Mutating a minibinder against a beta/gamma crystallin domain

The target is a beta/gamma crystallin 'Greek key' domain-containing protein from monotremes: MGKITFYEDRAFRGRCHQRSSDHSNLQAYFSHCNSIRVESGSWMVYERPNYLGGQYYLRPGDYPDYQHWMGLSDAVRSCCLIPSSSTHRIRLYEREDQKGQMVELSDDCPSLYDCFQLSEIPSISVLEGCWILYEMANFWGRQFLLRPGQYGHFLDWGAAHARAGSLRRVLDLH

The starting design is a 65-residue minibinder: GVLLILTLLNKKGETRYMMLEKKDDGKYYLNVGENPDAEPEVYESPSKKEAMKVLQKKIKEFKAQ

The two are predicted to dock like this:
């Protein structure tokens, strides 16, 4: 179980709503979210209901405005608790449907280009653990949660293109 | 433990397998061979940064063939 609190106003002010698990539609509880406090668990928050729209990864800590979770607005409409794992393995493929050259990682990668000369990742296999894929290097840009499974095309993880810059594990921080 | 595995192809259709691991001695070992069953060339490094430099050099050398 996790613990996340959504506040309508910045700096943890105003009306708030707390969750311990996934919720597909937060609109009944607040219309805007301008700060978030994560007490436990790793969370993904989404701009739209049903885990759609922009995705933002939050570790335990204080997020006094939406810029702190890299959001573009105060829209937060769904959330999920990311499962913890002690092991992490992910495969990045040169072509769609897990074809071509492959890179398997078990550790964070702050620059896929600097490490492997990769600017695009057309398909992905997540073997163990959950991962956050970032559009840009150094964990910047659009974010995408990757659960164990097969992603034969970038649309399968919610992206509009295959560009990818960095990748990090979702760790059990206790 | 194993930190990364690469399977590469060059223009001639030749394959290369690379595996980087951190062993219990705290050092980093890059294994380079034709496939996972082949006897690898092993490159020991004191840090991940140095191991990644060796890895990048080996990628470039293989792709140039």
């Amino acid at each position: 179980m996790g613990k996340i609190t959504f506040y309508e106003d910045r700096a943890f002010r105003g009306r708030c709503h707390q969750r311990s698990s996934d919720h597909s539609n937060l609109q009944a509880y607040f219309s805007h979210c301008n700060s978030i406090r994560v007490e436990s668990g790793s969370w993904m928050v989404y701009e739209r209901p049903n885990y759609l729209g922009g995705q933002y990864y939050l570790r335990p800590g204080d997020y006094p405005d939406y810029q702190h979770w890299m959001g573009l607005s105060d829209a937060v409409r769904s959330c999920c608790l990311i499962p913890s794992s002690s092991t992490h393995r992910i495969r990045l493929y040169e072509r769609e449907d897990q074809k071509g050259q492959m890179v398997e990682l078990s550790d964070d990668c702050p620059s896929l280009y600097d490490c492997f000369q990769l600017s695009e990742i057309p398909s992905i296999s997540v073997l163990e653990g959950c991962w956050i894929l970032y559009e840009m290097a150094n964990f910047w840009g659009r974010q995408f949660l990757l659960r164990p499974g097969q992603y034969g095309h970038f649309l399968d993880w919610g992206a509009a293109h295959a560009r990818a810059g960095s990748l990090r594990r979702v760790l059990d921080l206790h | 433990g194993v930190l990364l595995i690469l399977t590469l192809l060059n223009k001639k259709g030749e394959t290369r397998y690379m595996m980087l691991e951190k062993k219990d001695d705290g050092k980093y070992y890059l294994n380079v061979g034709e496939n996972p069953d082949a006897e690898p060339e092993v490159y020991e490094s004191p840090s991940k940064k140095e191991a990644m430099k060796v890895l990048q050099k080996k990628i470039k050398e293989f792709k140039a063939q």

The site comprises a target strand, Met102 to Leu105, its flanking loops, and a helical segment, Asp114 to Phe116. The binder's first strand pairs with the target strand, and its first helix lies against the helical segment. Below, residues numbered 100 or higher are the target's, and the rest are the binder's.

All structures and effects on binding described here are computed rather than measured. Each round mutates the parent sequence, meaning the best design so far, and is judged against it.

1. Leu8, on the binder's first strand, only grazes the target's Gln101. Does L8A improve predicted binding? No, it makes it worse. The variant cannot be placed reliably on the target, so its contacts are unknown. Leucine's bulk may support the interface or the binder's own fold in a way that a methyl group cannot.

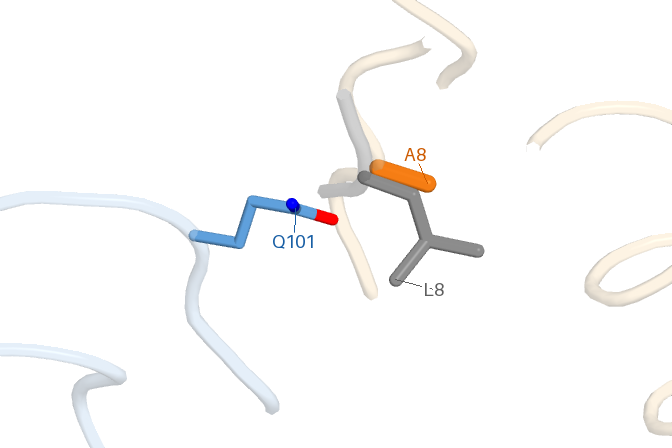
L8A beside target Gln101, with the old side chain in gray, the new one in orange and the target in blue. Throughout, dashed lines are the polar contacts of just the one model drawn; only those that persist from model to model count as bonds in the text.

2. Met52, in the binder's first helix, rests against the target's Cys115 and Phe116. Is modelled binding gained or reduced with M52F? Neither; it is about the same, and the parent sequence stays. Phe52 keeps the contact with Cys115, but neither it nor binder Leu6 now packs against Phe116. These losses do not explain the even result.

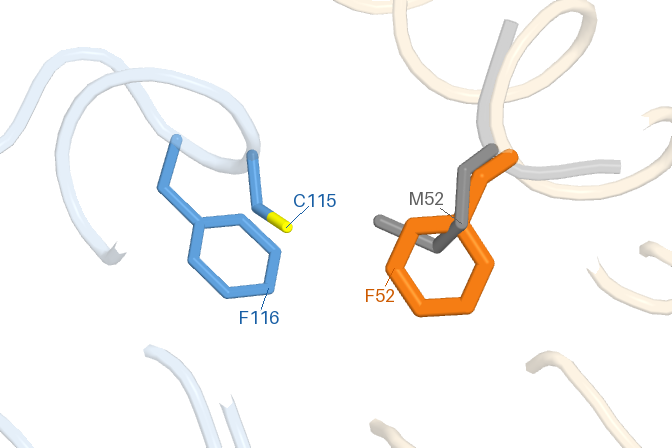
M52F with target Cys115 and Phe116.

3. In the same helix, Gln56 hydrogen-bonds to the backbone of target Asp114 and leans on Cys115. Is Q56Y predicted to give a better, worse or equivalent binder? A worse one, with no dependable bound arrangement. A bulky, rigid tyrosine probably cannot reproduce the bond made by glutamine's flexible amide.

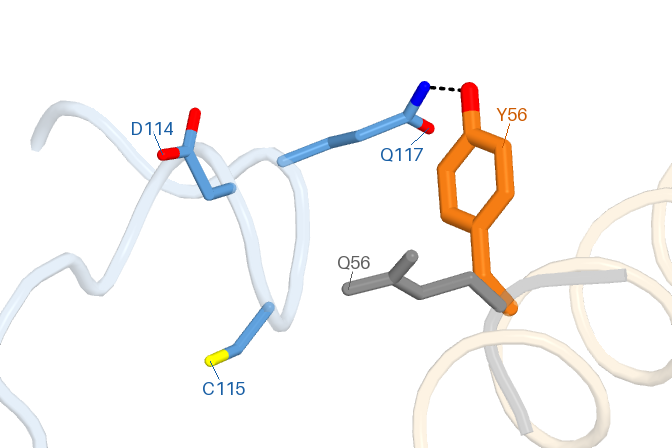
Q56Y with target Asp114, Cys115 and Gln117.

4. L8H puts histidine in place of the leucine that brushes target Gln101. Would this variant be expected to outcompete the parent sequence? No, plausibly it would lose by a wide margin. Its position on the target is uncertain. Together with the alanine result, this suggests that position 8 needs hydrophobic character as well as volume.

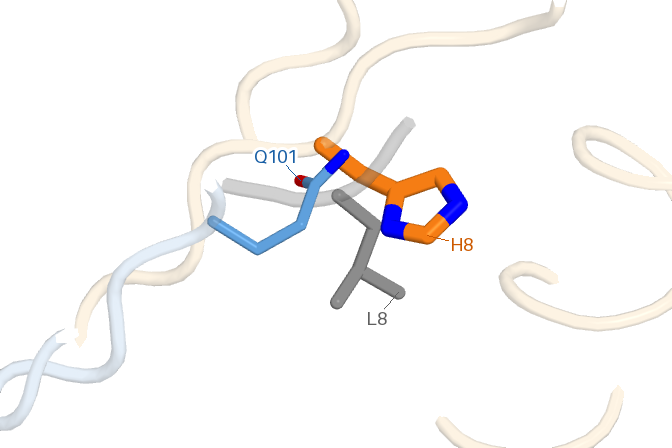
L8H with target Gln101.

5. Ile5, in the middle of the binder's pairing strand, shares a backbone hydrogen bond with target Glu104 and also packs against it. Is predicted binding lost with I5Q? Yes, it declines, and no trustworthy complex emerges. Isoleucine branches at its beta carbon, which favors an extended backbone, so glutamine may hold the strand less well.

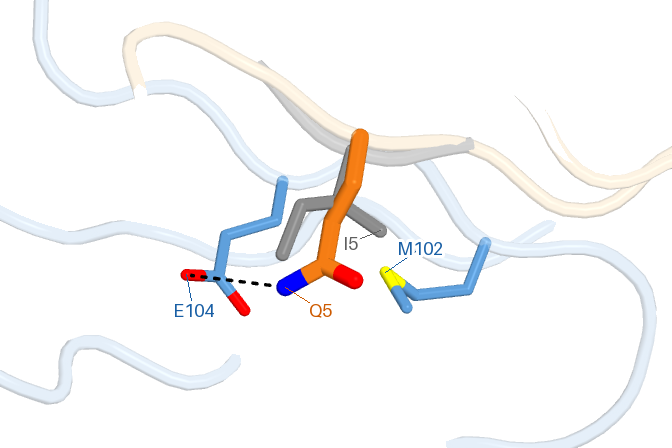
I5Q with target Met102 and Glu104.

6. Near the start of that strand, Leu3 pairs with the backbone of target Ser106, and Leu4 sits against Phe116. Does L3N+L4K improve computed binding? No, it makes it far worse, leaving the bound geometry unclear. Lysine's charge may suit the aromatic surface poorly, and asparagine may loosen the strand, but their effects cannot be separated.

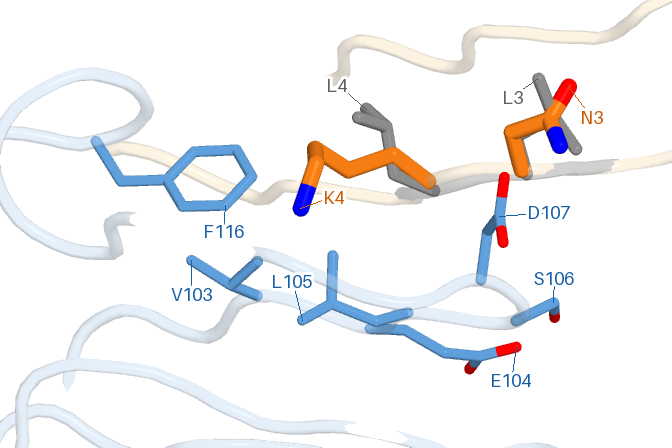
L3N+L4K laid onto the parent sequence's pose, with target Val103 to Asp107 and Phe116.

7. Farther along the strand, the backbone of Leu9 hydrogen-bonds to target Gln101. Is predicted binding gained or reduced with L9E? Gained, and the variant becomes the parent sequence. Glu9 makes the same backbone bond, which needs no particular side chain. The contacts leave the improvement unexplained.

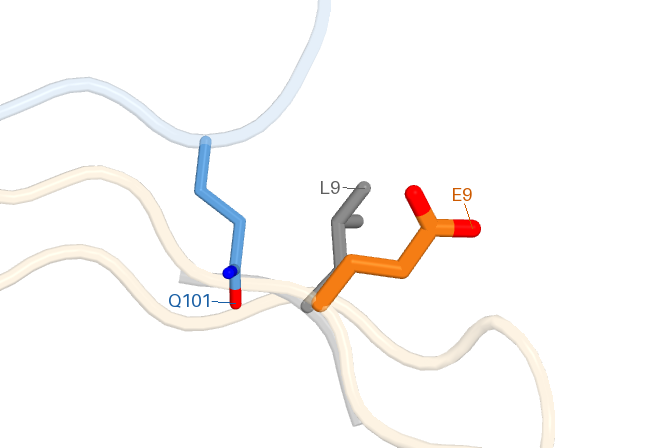
L9E with target Gln101.

8. The binder's Leu4 lies against the ring of target Phe116. Should L4I be expected to give a better, worse or equivalent binder? A better one, and the mutation is carried forward alongside Glu9. Ile4 still meets Phe116. Its beta branch may steady the strand or fit the ring more closely, while preserving the hydrophobic contact.

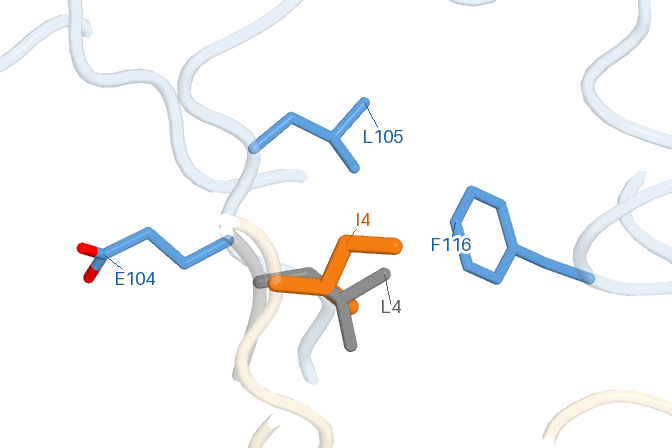
L4I with target Glu104, Leu105 and Phe116.

9. Thr7 pairs backbone to backbone with target Met102, and its hydroxyl also bonds to that residue's backbone; Glu9 has its backbone bond to Gln101. Would T7E+E9I be predicted to outcompete the parent sequence? Yes, plausibly it would, and both mutations are kept. The hydroxyl bond is gone, but both positions retain their backbone bonds, Glu7 packs against Met102, and Ile9 against Gln101. The added packing may outweigh the lost bond, although neither mutation can be credited alone.

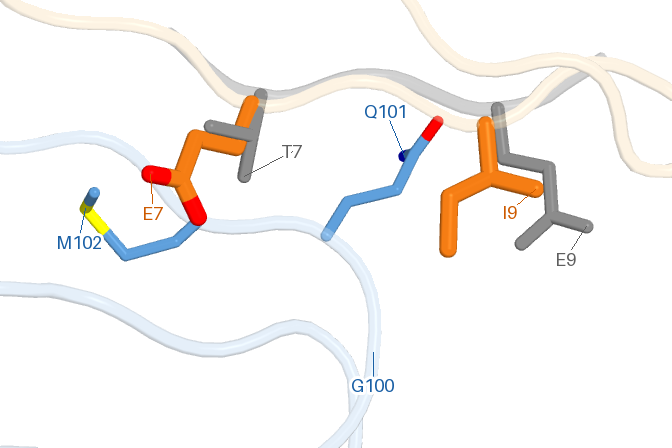
T7E+E9I with target Gly100, Gln101 and Met102.

10. In the parent sequence, now carrying Ile4, Glu7 and Ile9, Leu6 contacts target Val103 and Phe116, and Leu8 rests on Gln101. Is modelled binding lost with L6I+L8F? Yes, it declines. Yet Ile6 keeps both partners, Phe8 reaches Val103 as well as Gln101, and binder Ile59 now meets Phe116. The contacts do not account for the decline; one or both new shapes may strain the surrounding packing.

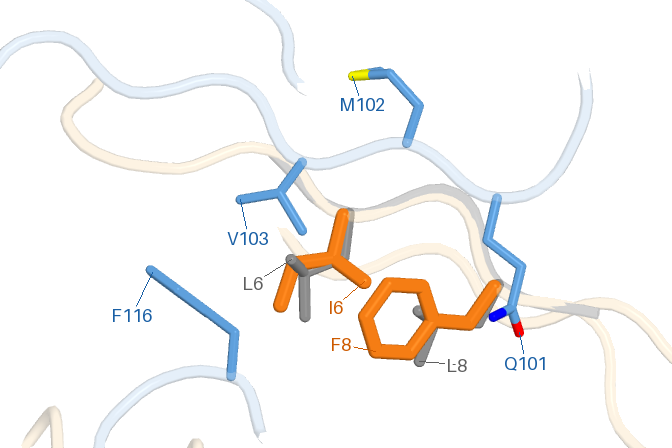
L6I+L8F with target Gln101, Met102, Val103 and Phe116.

11. Ile9 engages target Gln101 through both a backbone hydrogen bond and side-chain packing. Does I9T improve predicted binding? No, it is roughly neutral, so Ile9 stays. Thr9 keeps the bond and gives up the packing. That packing therefore seems dispensable, at least when the replacement is also beta-branched.

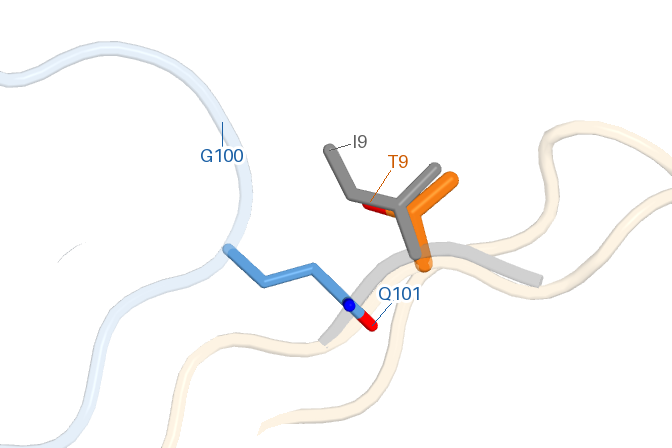
I9T with target Gly100 and Gln101.

12. Ile5 still pairs with target Glu104 and lies against it. Is computed binding gained or reduced with I5Q in the current parent sequence? Reduced, and greatly. Gln5 holds the backbone pairing and trades the packing for a side-chain hydrogen bond to Glu104. Such a bond competes with water and apparently does not repay the loss of a branched, hydrophobic side chain.

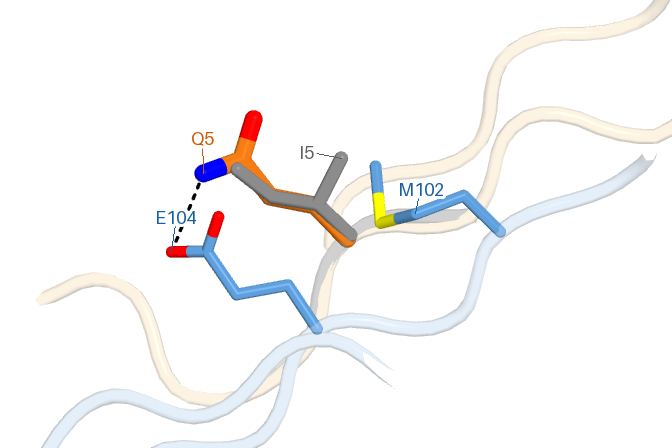
I5Q in the current parent sequence, with target Met102 and Glu104.

13. Leu3 forms a backbone hydrogen bond with target Ser106. Is L3P predicted to make a better, worse or equivalent binder? A far worse one. Pro3 loses the bond and only skims Glu104 and Ser106. Elsewhere in the binder, Leu6 leaves Phe116, while Val2 meets Ser106 and Lys60 meets Gln117. Proline lacks an amide hydrogen and constrains the backbone, so it probably disrupts the pairing and shifts the interface.

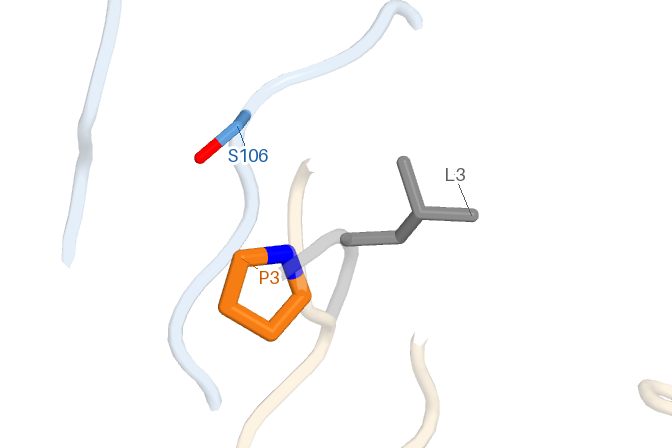
L3P with target Ser106.

14. Glu7 pairs with and packs against target Met102, while Leu8 contacts Gln101. Would E7D+L8V be expected to outcompete the parent sequence? No, plausibly it would lose heavily, and it has no reliable placement on the target. Each side chain is shortened by one carbon and may no longer reach its partner. Aspartate is also a poor strand former, though either mutation could be responsible.

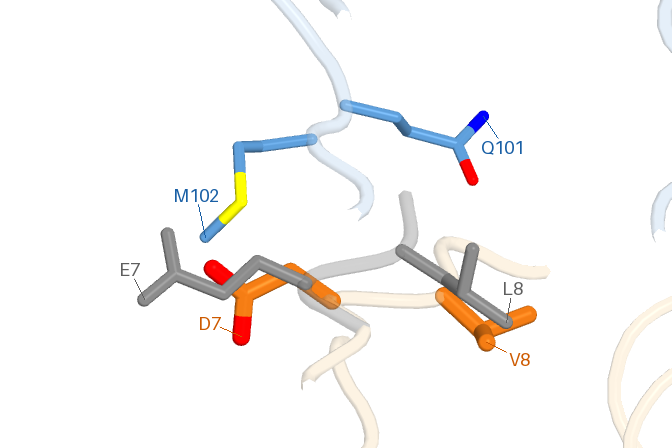
E7D+L8V with target Gln101 and Met102.

15. I5H puts an imidazole ring where isoleucine lies against its pairing partner, target Glu104. Is predicted binding lost? Yes, it falls sharply. His5 preserves the backbone bond but packs against Met102 instead of Glu104. As with glutamine, a polar side chain without a beta branch seems a poor substitute here.

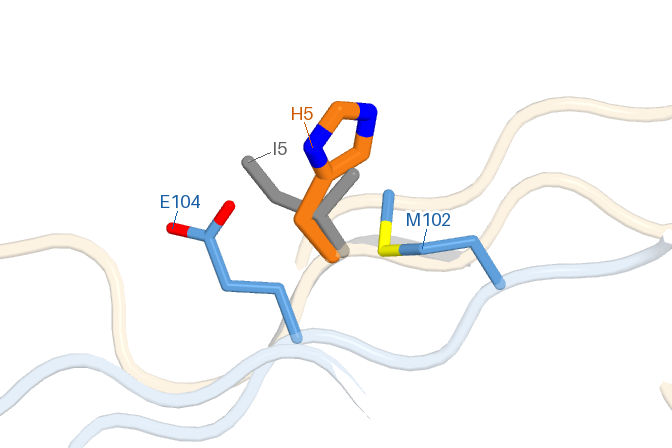
I5H with target Met102 and Glu104.

16. Target Gln101 touches Leu8 in the binder's strand and accepts a hydrogen bond from Lys63 in its helix. Does L8R+K63L improve modelled binding? No, it makes it much worse. Arg8 bonds to the backbone of Phe116, and Leu63 makes only glancing contact with Gln117. Abandoning Gln101 or placing a charge at position 8 could be costly, but the two mutations are not tested separately.

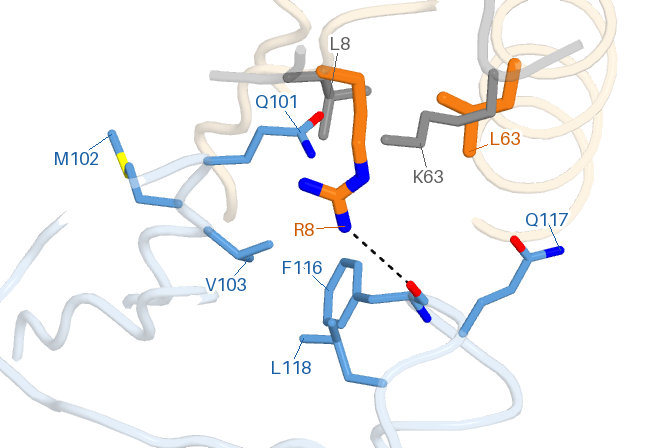
L8R+K63L with target Gln101 to Val103 and Phe116 to Leu118.

17. I5L moves the branch point of the side chain that rests on target Glu104, without changing its size. Is predicted binding gained or reduced? Reduced. Leu5 keeps both the backbone bond and the packing, but binder Leu8 no longer packs against Gln101. The penalty is smaller than for glutamine or histidine in this parent sequence, suggesting that hydrophobicity and beta branching both matter.

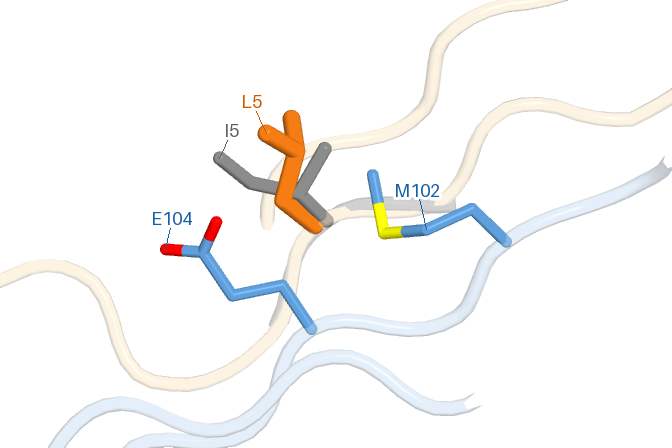
I5L with target Met102 and Glu104.

18. L8I makes the opposite swap at the leucine lying against target Gln101. Is the predicted binder better, worse or equivalent? Worse. Ile8 still packs against Gln101, so the contacts offer no explanation. Leucine's particular shape may fit best here, and beta branching evidently does not help at every strand position.

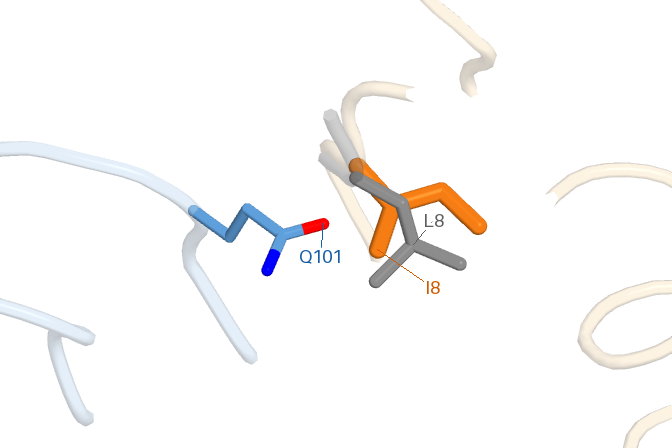
L8I with target Gln101.

The best design overall comes from round 9, differs from the start by L4I+T7E+L9I, and is predicted to bind far better than the start, with a confidently modelled interface: GVLIILELINKKGETRYMMLEKKDDGKYYLNVGENPDAEPEVYESPSKKEAMKVLQKKIKEFKAQ

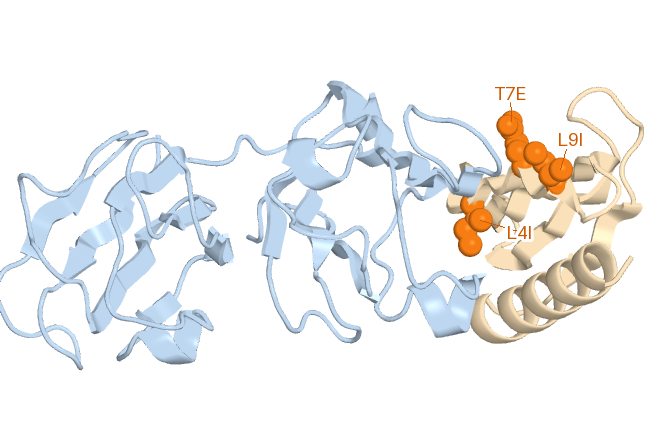
The final complex, with the target in pale blue, the binder in pale orange and the side chains changed by L4I+T7E+L9I as orange spheres.

The predictions favor a binder strand whose backbone at positions 3, 5, 7 and 9 hydrogen-bonds to the target's Ser106, Glu104, Met102 and Gln101, respectively. Leucine serves at position 3, and isoleucine is preferred at position 5. Glutamate at position 7 lies along Met102, though its benefit is seen only in a double mutation. Position 9 is more permissive, taking isoleucine or threonine about equally.

On the strand's other face, the predictions favor aliphatic side chains of specific shapes: Ile4 against target Phe116, Leu6 against Val103 and Phe116, and Leu8 against Gln101. The binder's helix adds hydrogen bonds from Gln56 to the Asp114 backbone and from Lys63 to Gln101, plus a salt bridge from Lys48 to Asp107 that no round tests. Position 52 can meet Cys115 with either methionine or phenylalanine.

The predictions disfavor proline at position 3; glutamine, histidine or leucine at position 5; alanine, histidine or isoleucine at position 8; and tyrosine at position 56. Double mutations also caution, less directly, against positive charge at positions 4 and 8, shorter side chains at 7 and 8, and Ile6 combined with Phe8. Intact strand pairing with well-fitted side chains appears to count for more than extra contacts.